Engineer: The surface in question is one face of cell division protein SepF from a Thermoplasmatales archaeon, a protein that helps tether the division ring to the membrane. The binder is a 79-residue minibinder. These are the two starting chains.

Target: MINMFGRQKKGYIDLEETGVEKKEEAKMYVRIAEVHKYEDLKELIKHVYEGNMLVMDISPVSADSIEVERIINEMKRVASDVNGDIVGIDRNRFMITPAGVKVDRRKLKTY
Starting binder: GEDEDESTLKILLAIMEVLLQWARNYMKKKSKKTGKTYTPTVTLTKSEDGNDYYIEIKLKDEDGNEEVVLIADLRFDKN

Modelled complex:
Amino acid sequence: MINMFGRQKKGYIDLEETGVEKKEEAKMYVRIAEVHKYEDLKELIKHVYEGNMLVMDISPVSADSIEVERIINEMKRVASDVNGDIVGIDRNRFMITPAGVKVDRRKLKTY
Amino acid sequence: GEDEDESTLKILLAIMEVLLQWARNYMKKKSKKTGKTYTPTVTLTKSEDGNDYYIEIKLKDEDGNEEVVLIADLRFDKN
């Protein structure tokens, strides 16, 4: 789970100075997922209720406008339930924020 | 291929803008509670070919104490 890319340091590191015990305690994580069908939402919704941000890529289902509408309507409900927000990043990608995050749409204009 | 690279950059920028908005709001709330001034630091780390991104936002108080307040571990497919 934890990657090593951002933890690379000089070759002479004291373990106590690395602060390893603190880096696992983030307030929010961002999860990215593809959505192929409505039923995929069951697992994704859990991330939002846990207080995380979710980025949905609906490209796999984008040709089915009825299914897309069902997916978007459900995620609007989920966002409302947690007092978060939902915004389109582009045609096929939507961001769902948890409680305590409001999106300034002036900069993220939808198409 | 080419559309995916351009789309990935657009998505990354949109995510960064939202994360920065979140951090600014968090910092304002924390500053009101503690009476301290905080300086945010944003770190973006890429994998070798840029298909994985790690974003970390820290707050540093006036004494130099740091707190990690947000981690985003983004994985994009490459072609």
């Amino acid at each position: 789970m934890i990657n090593m890319f951002g933890r690379q340091k000089k070759g002479y590191i004291d373990l106590e100075e690395t602060g390893v015990e603190k880096k696992e305690e983030a307030k929010m994580y961002v999860r990215i997922a593809e959505v192929h069908k409505y039923e995929d939402l069951k697992e994704l919704i859990k991330h939002v209720y846990e207080g995380n941000m979710l980025v949905m890529d609906i490209s796999p289902v984008s040709a089915d406008s009825i299914e897309v509408e069902r997916i978007i309507n459900e995620m609007k409900r989920v966002a409302s339930d947690v007092n978060g927000d939902i915004v389109g990043i582009d045609r096929n990608r939507f961001m769902i924020t948890p409680a305590g995050v409001k999106v300034d749409r002036r900069k993220l204009k939808t198409y | 291929g080419e559309d995916e690279d351009e789309s990935t950059l657009k998505i990354l920028l949109a995510i960064m803008e939202v994360l920065l908005q979140w951090a600014r709001n968090y910092m304002k709330k924390k500053s009101k509670k503690t009476g301290k001034t905080y300086t945010p630091t944003v770190t973006l780390t890429k994998s070798e070919d840029g298909n994985d991104y790690y974003i970390e936002i820290k707050l540093k108080d006036e004494d130099g104490n740091e707190e990690v307040v947000l981690i985003a571990d983004l994985r994009f497919d490459k072609n």

What does the binder cover?

Analyst: Mostly a greasy patch on the target's strands: Met28, Val30, Ile32, Met53, Val55, Ile89 and Met95, with Arg93 among them. Loops carrying Lys27, Val101, Lys102, Asp104 and Lys107 form a more polar rim. The binder lays helix 1 and strand 3 on this surface. On the helix, Ile11, Ala14, Ile15, Val18, Leu19, Trp22 and Tyr26 face the target; on the strand, Ile71, Ala72 and Leu74 do. Every structure here is a model, and every effect on binding is a prediction drawn from it, not a measurement.

Engineer: The first variant is D52N + L74Y, on strands 2 and 3. How does it compare with the starting design, our first baseline?

Analyst: Predicted affinity falls, so the baseline stays. The binder's Leu74 packs on the target's Val30 and Ile32, while Asp52 has no steady contact. The model finds no placement for the variant that can be trusted. Tyrosine is bulkier and more polar than leucine, which may suit this greasy spot less well, but the two substitutions are not separated.

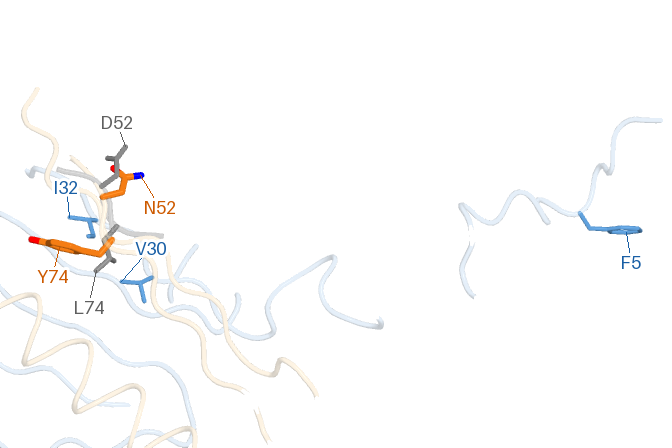
D52N + L74Y near the target's Phe5, Val30 and Ile32, with old side chains in gray, new ones in orange and target residues in blue. These views use one predicted model apiece and draw its polar contacts as dashes; only those that persist from model to model count as bonds in the text.

Engineer: Next is T8I, near the start of helix 1.

Analyst: The predicted effect is positive, and T8I joins the baseline. Neither Thr8 nor Ile8 makes steady contact with the target, so the contacts don't explain the gain.

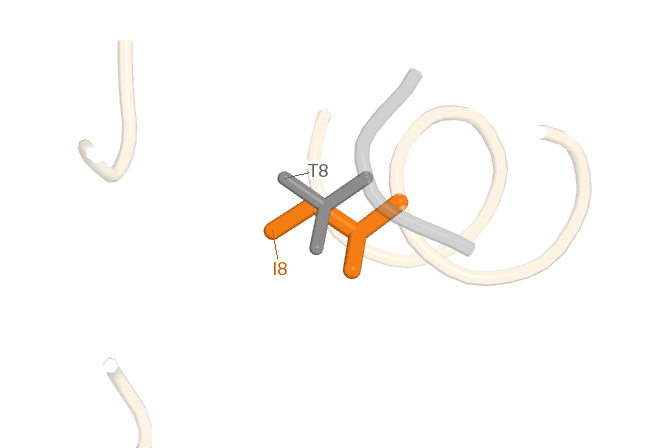
T8I on helix 1, where no target residue is close enough to be drawn.

Engineer: Then Q21E + E56D + L70F, spread over helix 1, strand 2 and strand 3.

Analyst: Predicted affinity falls sharply, and the baseline is unchanged. In it, the binder's Gln21 packs on Val103 and Asp104 and its side chain hydrogen-bonds to Asp104's backbone; Leu70 packs on Met28; Glu56 touches nothing steadily. The variant's pose is too uncertain to read. Glu21 would bring a negative charge near Asp104, a plausible part of the loss, though three substitutions share it.

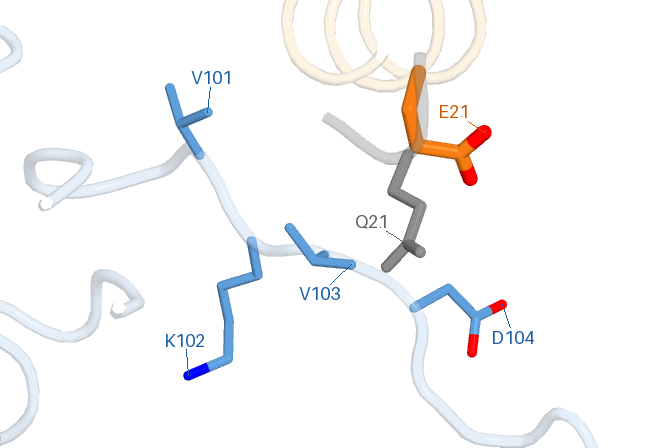
Q21E beside the target's Val101, Lys102, Val103 and Asp104.

Engineer: What about E17A + A72V, one on the helix and one on strand 3?

Analyst: Predicted affinity falls, and the variant is set aside. The binder's Glu17 packs on Lys107 and Leu108, but Ala17 only grazes Leu108 and Tyr111. Residue 72 moves from Val30 to Met28 as the whole pose shifts. Ile11 and Leu70 pick up contacts, while Trp22 loses Met28 and Met53, and Asn25 loses its hydrogen bond to Gly100's backbone. Giving up a negative charge beside Lys107 may contribute, but the pair can't be untangled.

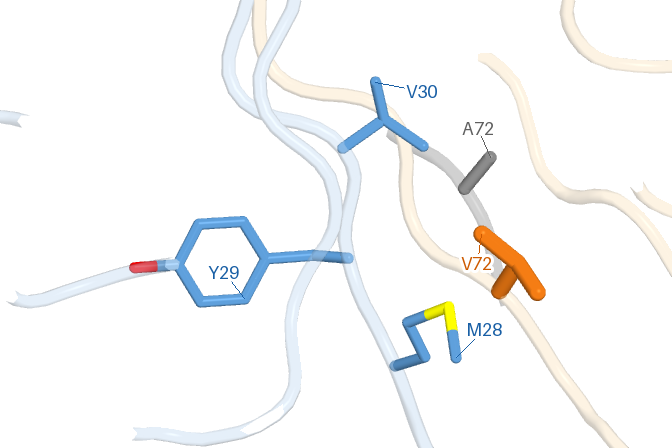
A72V on strand 3, near the target's Met28, Tyr29 and Val30.

Engineer: And Q21V + I71F?

Analyst: The predicted effect is strongly negative, so the baseline holds. Its Ile71 pairs with the target's Met28 through backbone hydrogen bonds and packs on Tyr29, while Gln21 still bonds to Asp104's backbone. No dependable pose emerges for the variant. Valine's side chain cannot hydrogen-bond, which may cost something at 21; the share due to Phe71 is unknown.

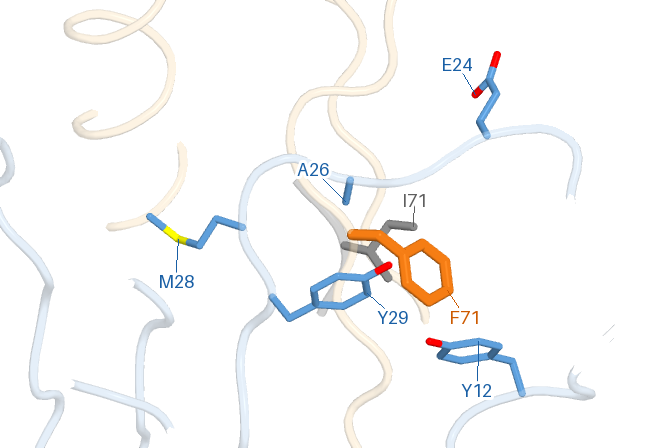
I71F on strand 3, near the target's Tyr12, Glu24, Ala26, Met28 and Tyr29.

Engineer: Now a single substitution on the helix, W22I.

Analyst: Predicted affinity drops a long way, and Trp22 stays in the baseline. Its broad ring system packs on the target's Lys27, Met28, Met53, Gly100 and Val101. With Ile22 the model no longer commits to a pose. Isoleucine is smaller and not aromatic, so it probably cannot cover the same ground.

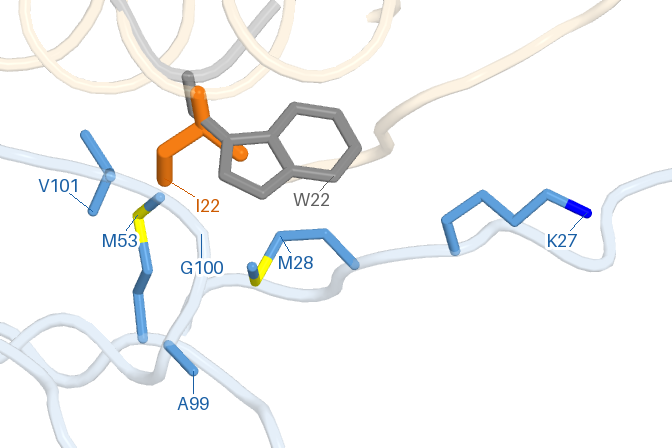
W22I laid onto the earlier design's pose, near the target's Lys27, Met28, Met53, Ala99, Gly100 and Val101.

Engineer: On strand 3, A72R + D73L puts two neighbors in play at once.

Analyst: Predicted affinity falls heavily, and neither is kept. The binder's Ala72 packs on Val30, and Asp73 makes only light contact with it. The variant's own placement is unreliable. Arginine is large and charged where a small alanine meets a greasy valine, a likely problem, though Leu73 may share the blame.

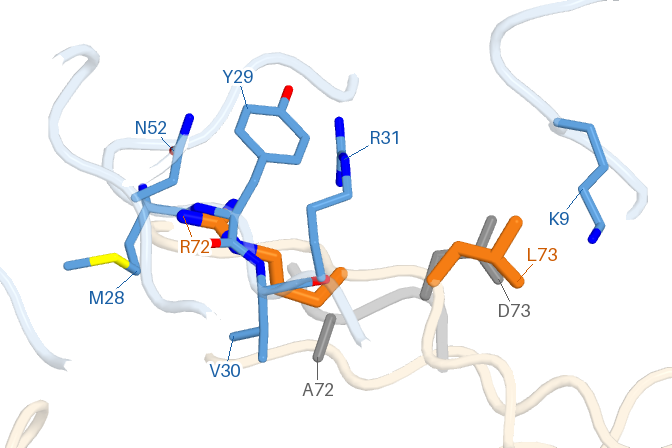
A72R + D73L laid onto the earlier design's pose, near the target's Lys9, Met28, Tyr29, Val30, Arg31 and Asn52.

Engineer: Does E56D on its own, on strand 2, do anything?

Analyst: It does: predicted affinity falls, and Glu56 remains in the baseline. Glu56 has no steady target contact, and the variant's pose is not firm enough to show a new one. The contacts leave this result unexplained.

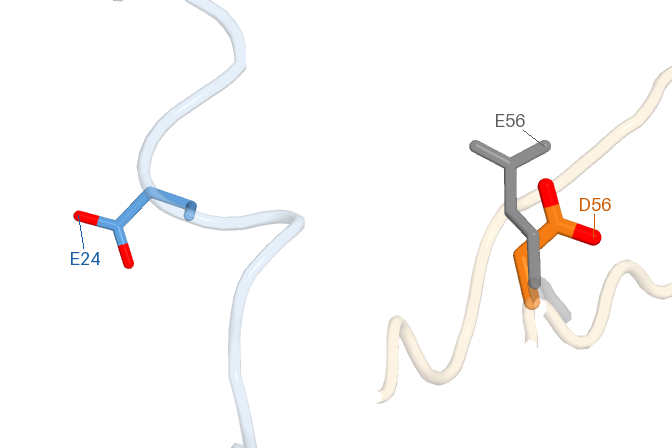
E56D on strand 2, near the target's Glu24.

Engineer: Y26F, near the end of helix 1, removes just a hydroxyl.

Analyst: Yet the predicted effect is strongly negative, and Tyr26 stays. It packs on the target's Lys27. Phenylalanine keeps the ring, so the hydroxyl seems to matter, but no listed contact shows how, and the variant's pose is doubtful.

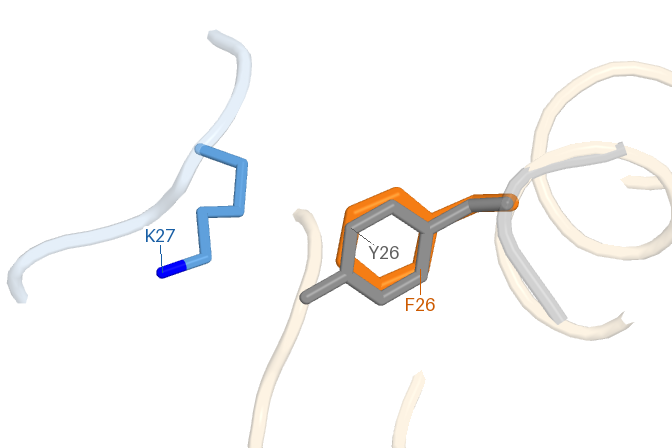
Y26F laid onto the earlier design's pose, near the target's Lys27.

Engineer: A14F + V69I pairs the middle of the helix with strand 3.

Analyst: Predicted affinity rises by a large margin, and both substitutions enter the baseline. Ala14 reaches only the target's Ile89; Phe14 packs on Val87, Ile89 and Leu108. Residue 69 keeps its backbone hydrogen bond to Lys27 and adds one to Met28. Gln21's side chain now bonds to Lys102's backbone, while Glu17 no longer packs on Lys107. A large aromatic ring filling more of the greasy patch is a sensible reason, but V69I came along too.

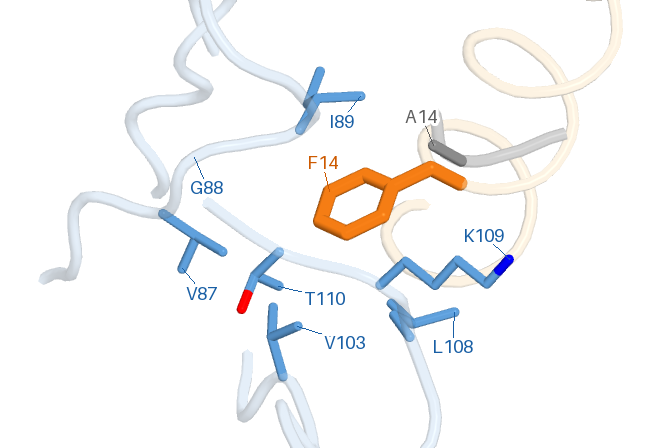
A14F on helix 1, near the target's Val87, Gly88, Ile89, Val103, Leu108, Lys109 and Thr110.

Engineer: From that baseline, Q21W + N25H + L70F.

Analyst: Predicted affinity falls steeply, and the baseline stands. There, the side chains of Gln21 and Asn25 hydrogen-bond to the backbones of Lys102 and Gly100, and Leu70 packs on Met28 and Val30. The model can't place the variant with confidence. Tryptophan's bulk may not fit where glutamine sits, but no one substitution can be singled out.

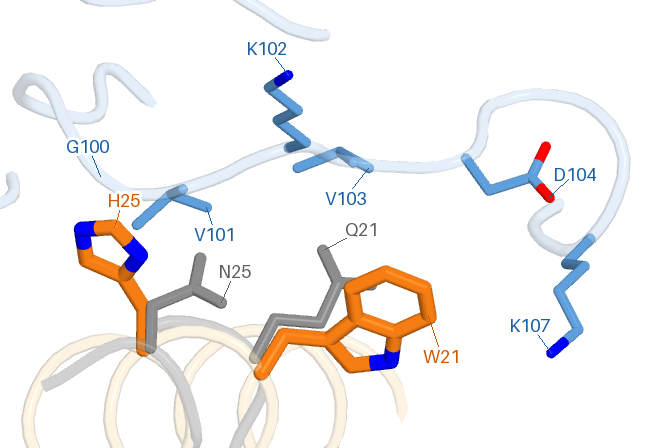
Q21W + N25H laid onto the earlier design's pose, near the target's Gly100, Val101, Lys102, Val103, Asp104 and Lys107.

Engineer: I11T + Q21R, both on the helix?

Analyst: The predicted effect is strongly negative, and neither is carried forward. Thr11 keeps Ile11's packing on the target's Ile89 and Arg93 and even gains a hydrogen bond to Arg93. Gln21's bond to Lys102's backbone gives way to slight touches from Arg21 on Lys102 and Lys107. Positive charge near two lysines may hurt.

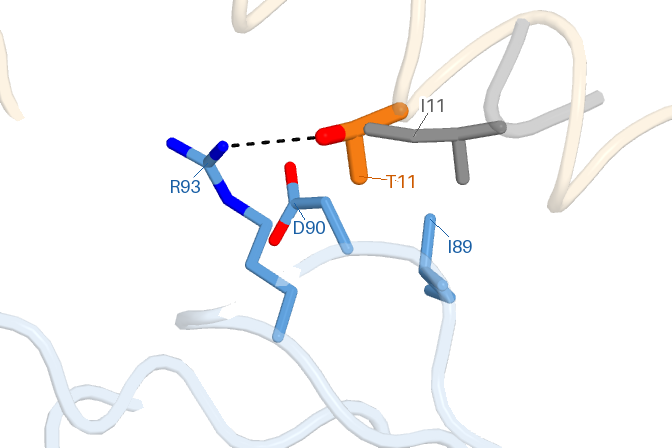
I11T on helix 1, near the target's Ile89, Asp90 and Arg93.

Engineer: Q21N alone, then.

Analyst: Predicted affinity falls sharply, and Gln21 is retained. Asn21 still hydrogen-bonds to Lys102's backbone, so the contacts don't account for the loss.

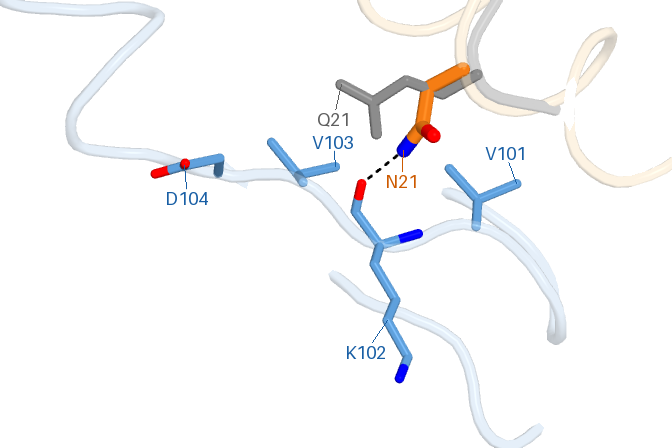
Q21N near the target's Val101, Lys102, Val103 and Asp104.

Engineer: And Q21R with a change in the tail, Q21R + N79Q?

Analyst: Predicted affinity falls, though less severely than with I11T + Q21R, and the baseline doesn't move. Arg21 loses the bond to Lys102 and sits close to Lys107, where like charges should repel. Gln79 barely meets Glu34; Asn79 had no steady contact.

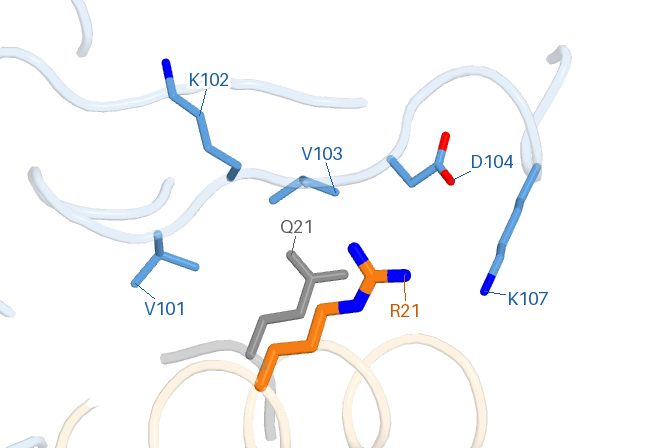
Q21R near the target's Val101, Lys102, Val103, Asp104 and Lys107.

Engineer: I11T + L19I + Q21R brings back an earlier pair with one addition.

Analyst: This time predicted affinity rises, and all three become part of the baseline. Thr11 again bonds to Arg93. Ser7 now bonds to Arg93 through both backbone and side chain, and Phe76 packs on it. Arg21 has no steady contact, so it no longer crowds the lysines. There are losses: Ile15 leaves Met95, Asn25 loses Gly100, and Ile19 touches Val30 and Met53 more lightly than Leu19 did. L19I is what separates this variant from the failed pair, but its own contacts don't say why it helps.

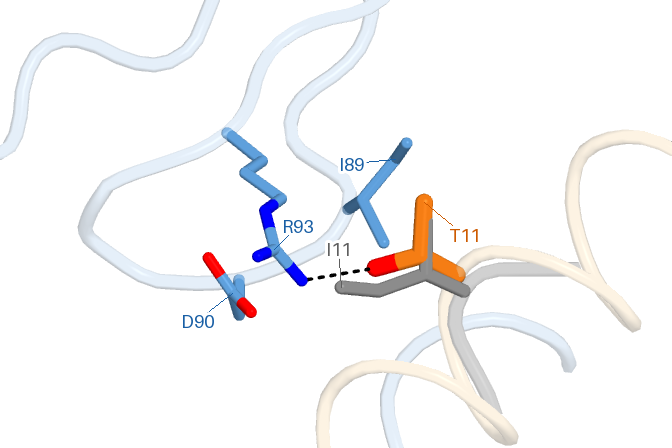
I11T near the target's Ile89, Asp90 and Arg93.

Engineer: D77A, in the loop after strand 3?

Analyst: Predicted affinity holds level, so the baseline is kept as it is. Asp77 has no steady contact and Ala77 only brushes the target's Glu34, which fits a neutral result.

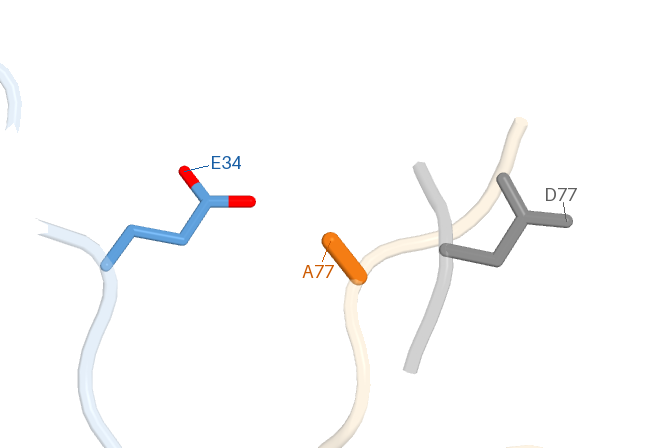
D77A near the target's Glu34.

Engineer: I15V + E56Q, on helix 1 and strand 2?

Analyst: The predicted effect is positive, and both are carried forward. Residue 15 shifts from the target's Val55 to Met95, Lys10 now packs on Ile89, and Gln56 lightly touches Glu24. Removing a negative charge near Glu24 may help, but the two substitutions are not tested apart.

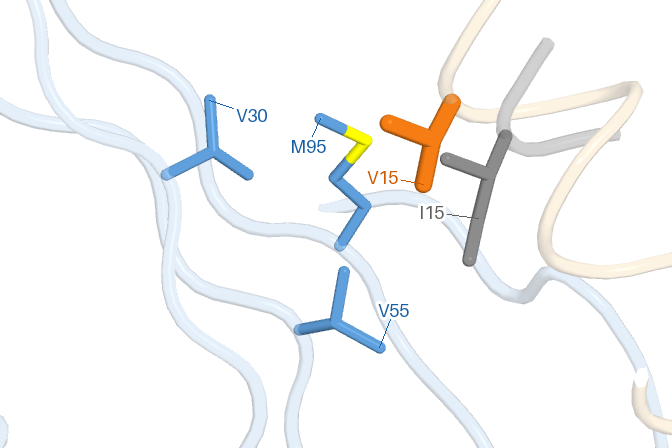
I15V on helix 1, near the target's Val30, Val55 and Met95.

Engineer: That is the last variant. Which design leads?

Analyst: The current baseline, with T8I, I11T, A14F, I15V, L19I, Q21R, E56Q and V69I. Its predicted affinity is far above the starting design's, and its modeled interface is confident.

Final binder: GEDEDESILKTLLFVMEVILRWARNYMKKKSKKTGKTYTPTVTLTKSEDGNDYYIQIKLKDEDGNEEVILIADLRFDKN

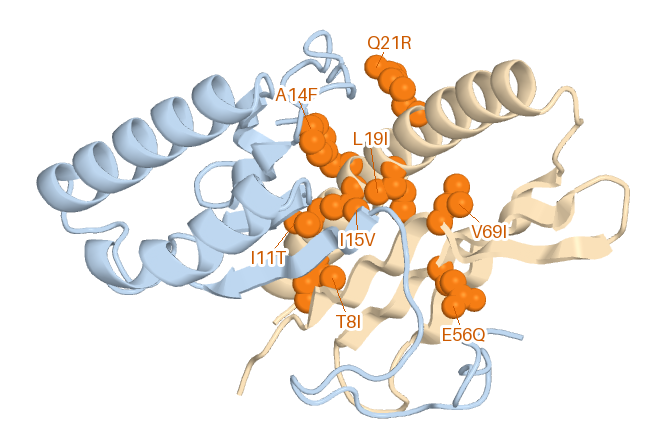
The whole final complex, with the target in pale blue, the binder in pale orange and the side chains that differ from the start as orange spheres.

Engineer: So what does this target want from a binder?

Analyst: The predictions favor a helix with a greasy, partly aromatic face. Trp22 and Tyr26 should stay, since W22I and Y26F each fail alone. A large aromatic at 14 looks good over Val87, Ile89 and Met95, though it was tested only with V69I. Near Arg93, the favored design has hydrogen-bonding side chains at 7 and 11, but I11T succeeds only when L19I joins it and Q21R.

On strand 3, the predictions favor backbone pairing with Lys27, Met28 and Val30, with Leu70, Ile71, Ala72 and Leu74 left alone. Every change there loses, though always in company.

Position 21 depends on its surroundings. Asparagine fails alone, and glutamate, valine and tryptophan fail in combinations; arginine is accepted only alongside I11T and L19I, where it stays clear of the lysines. Avoid crowding Lys102 and Lys107 with positive charge, and keep Glu17, which forms a salt bridge with Lys107 in the final model. At 56, aspartate loses, while glutamine is carried forward alongside I15V.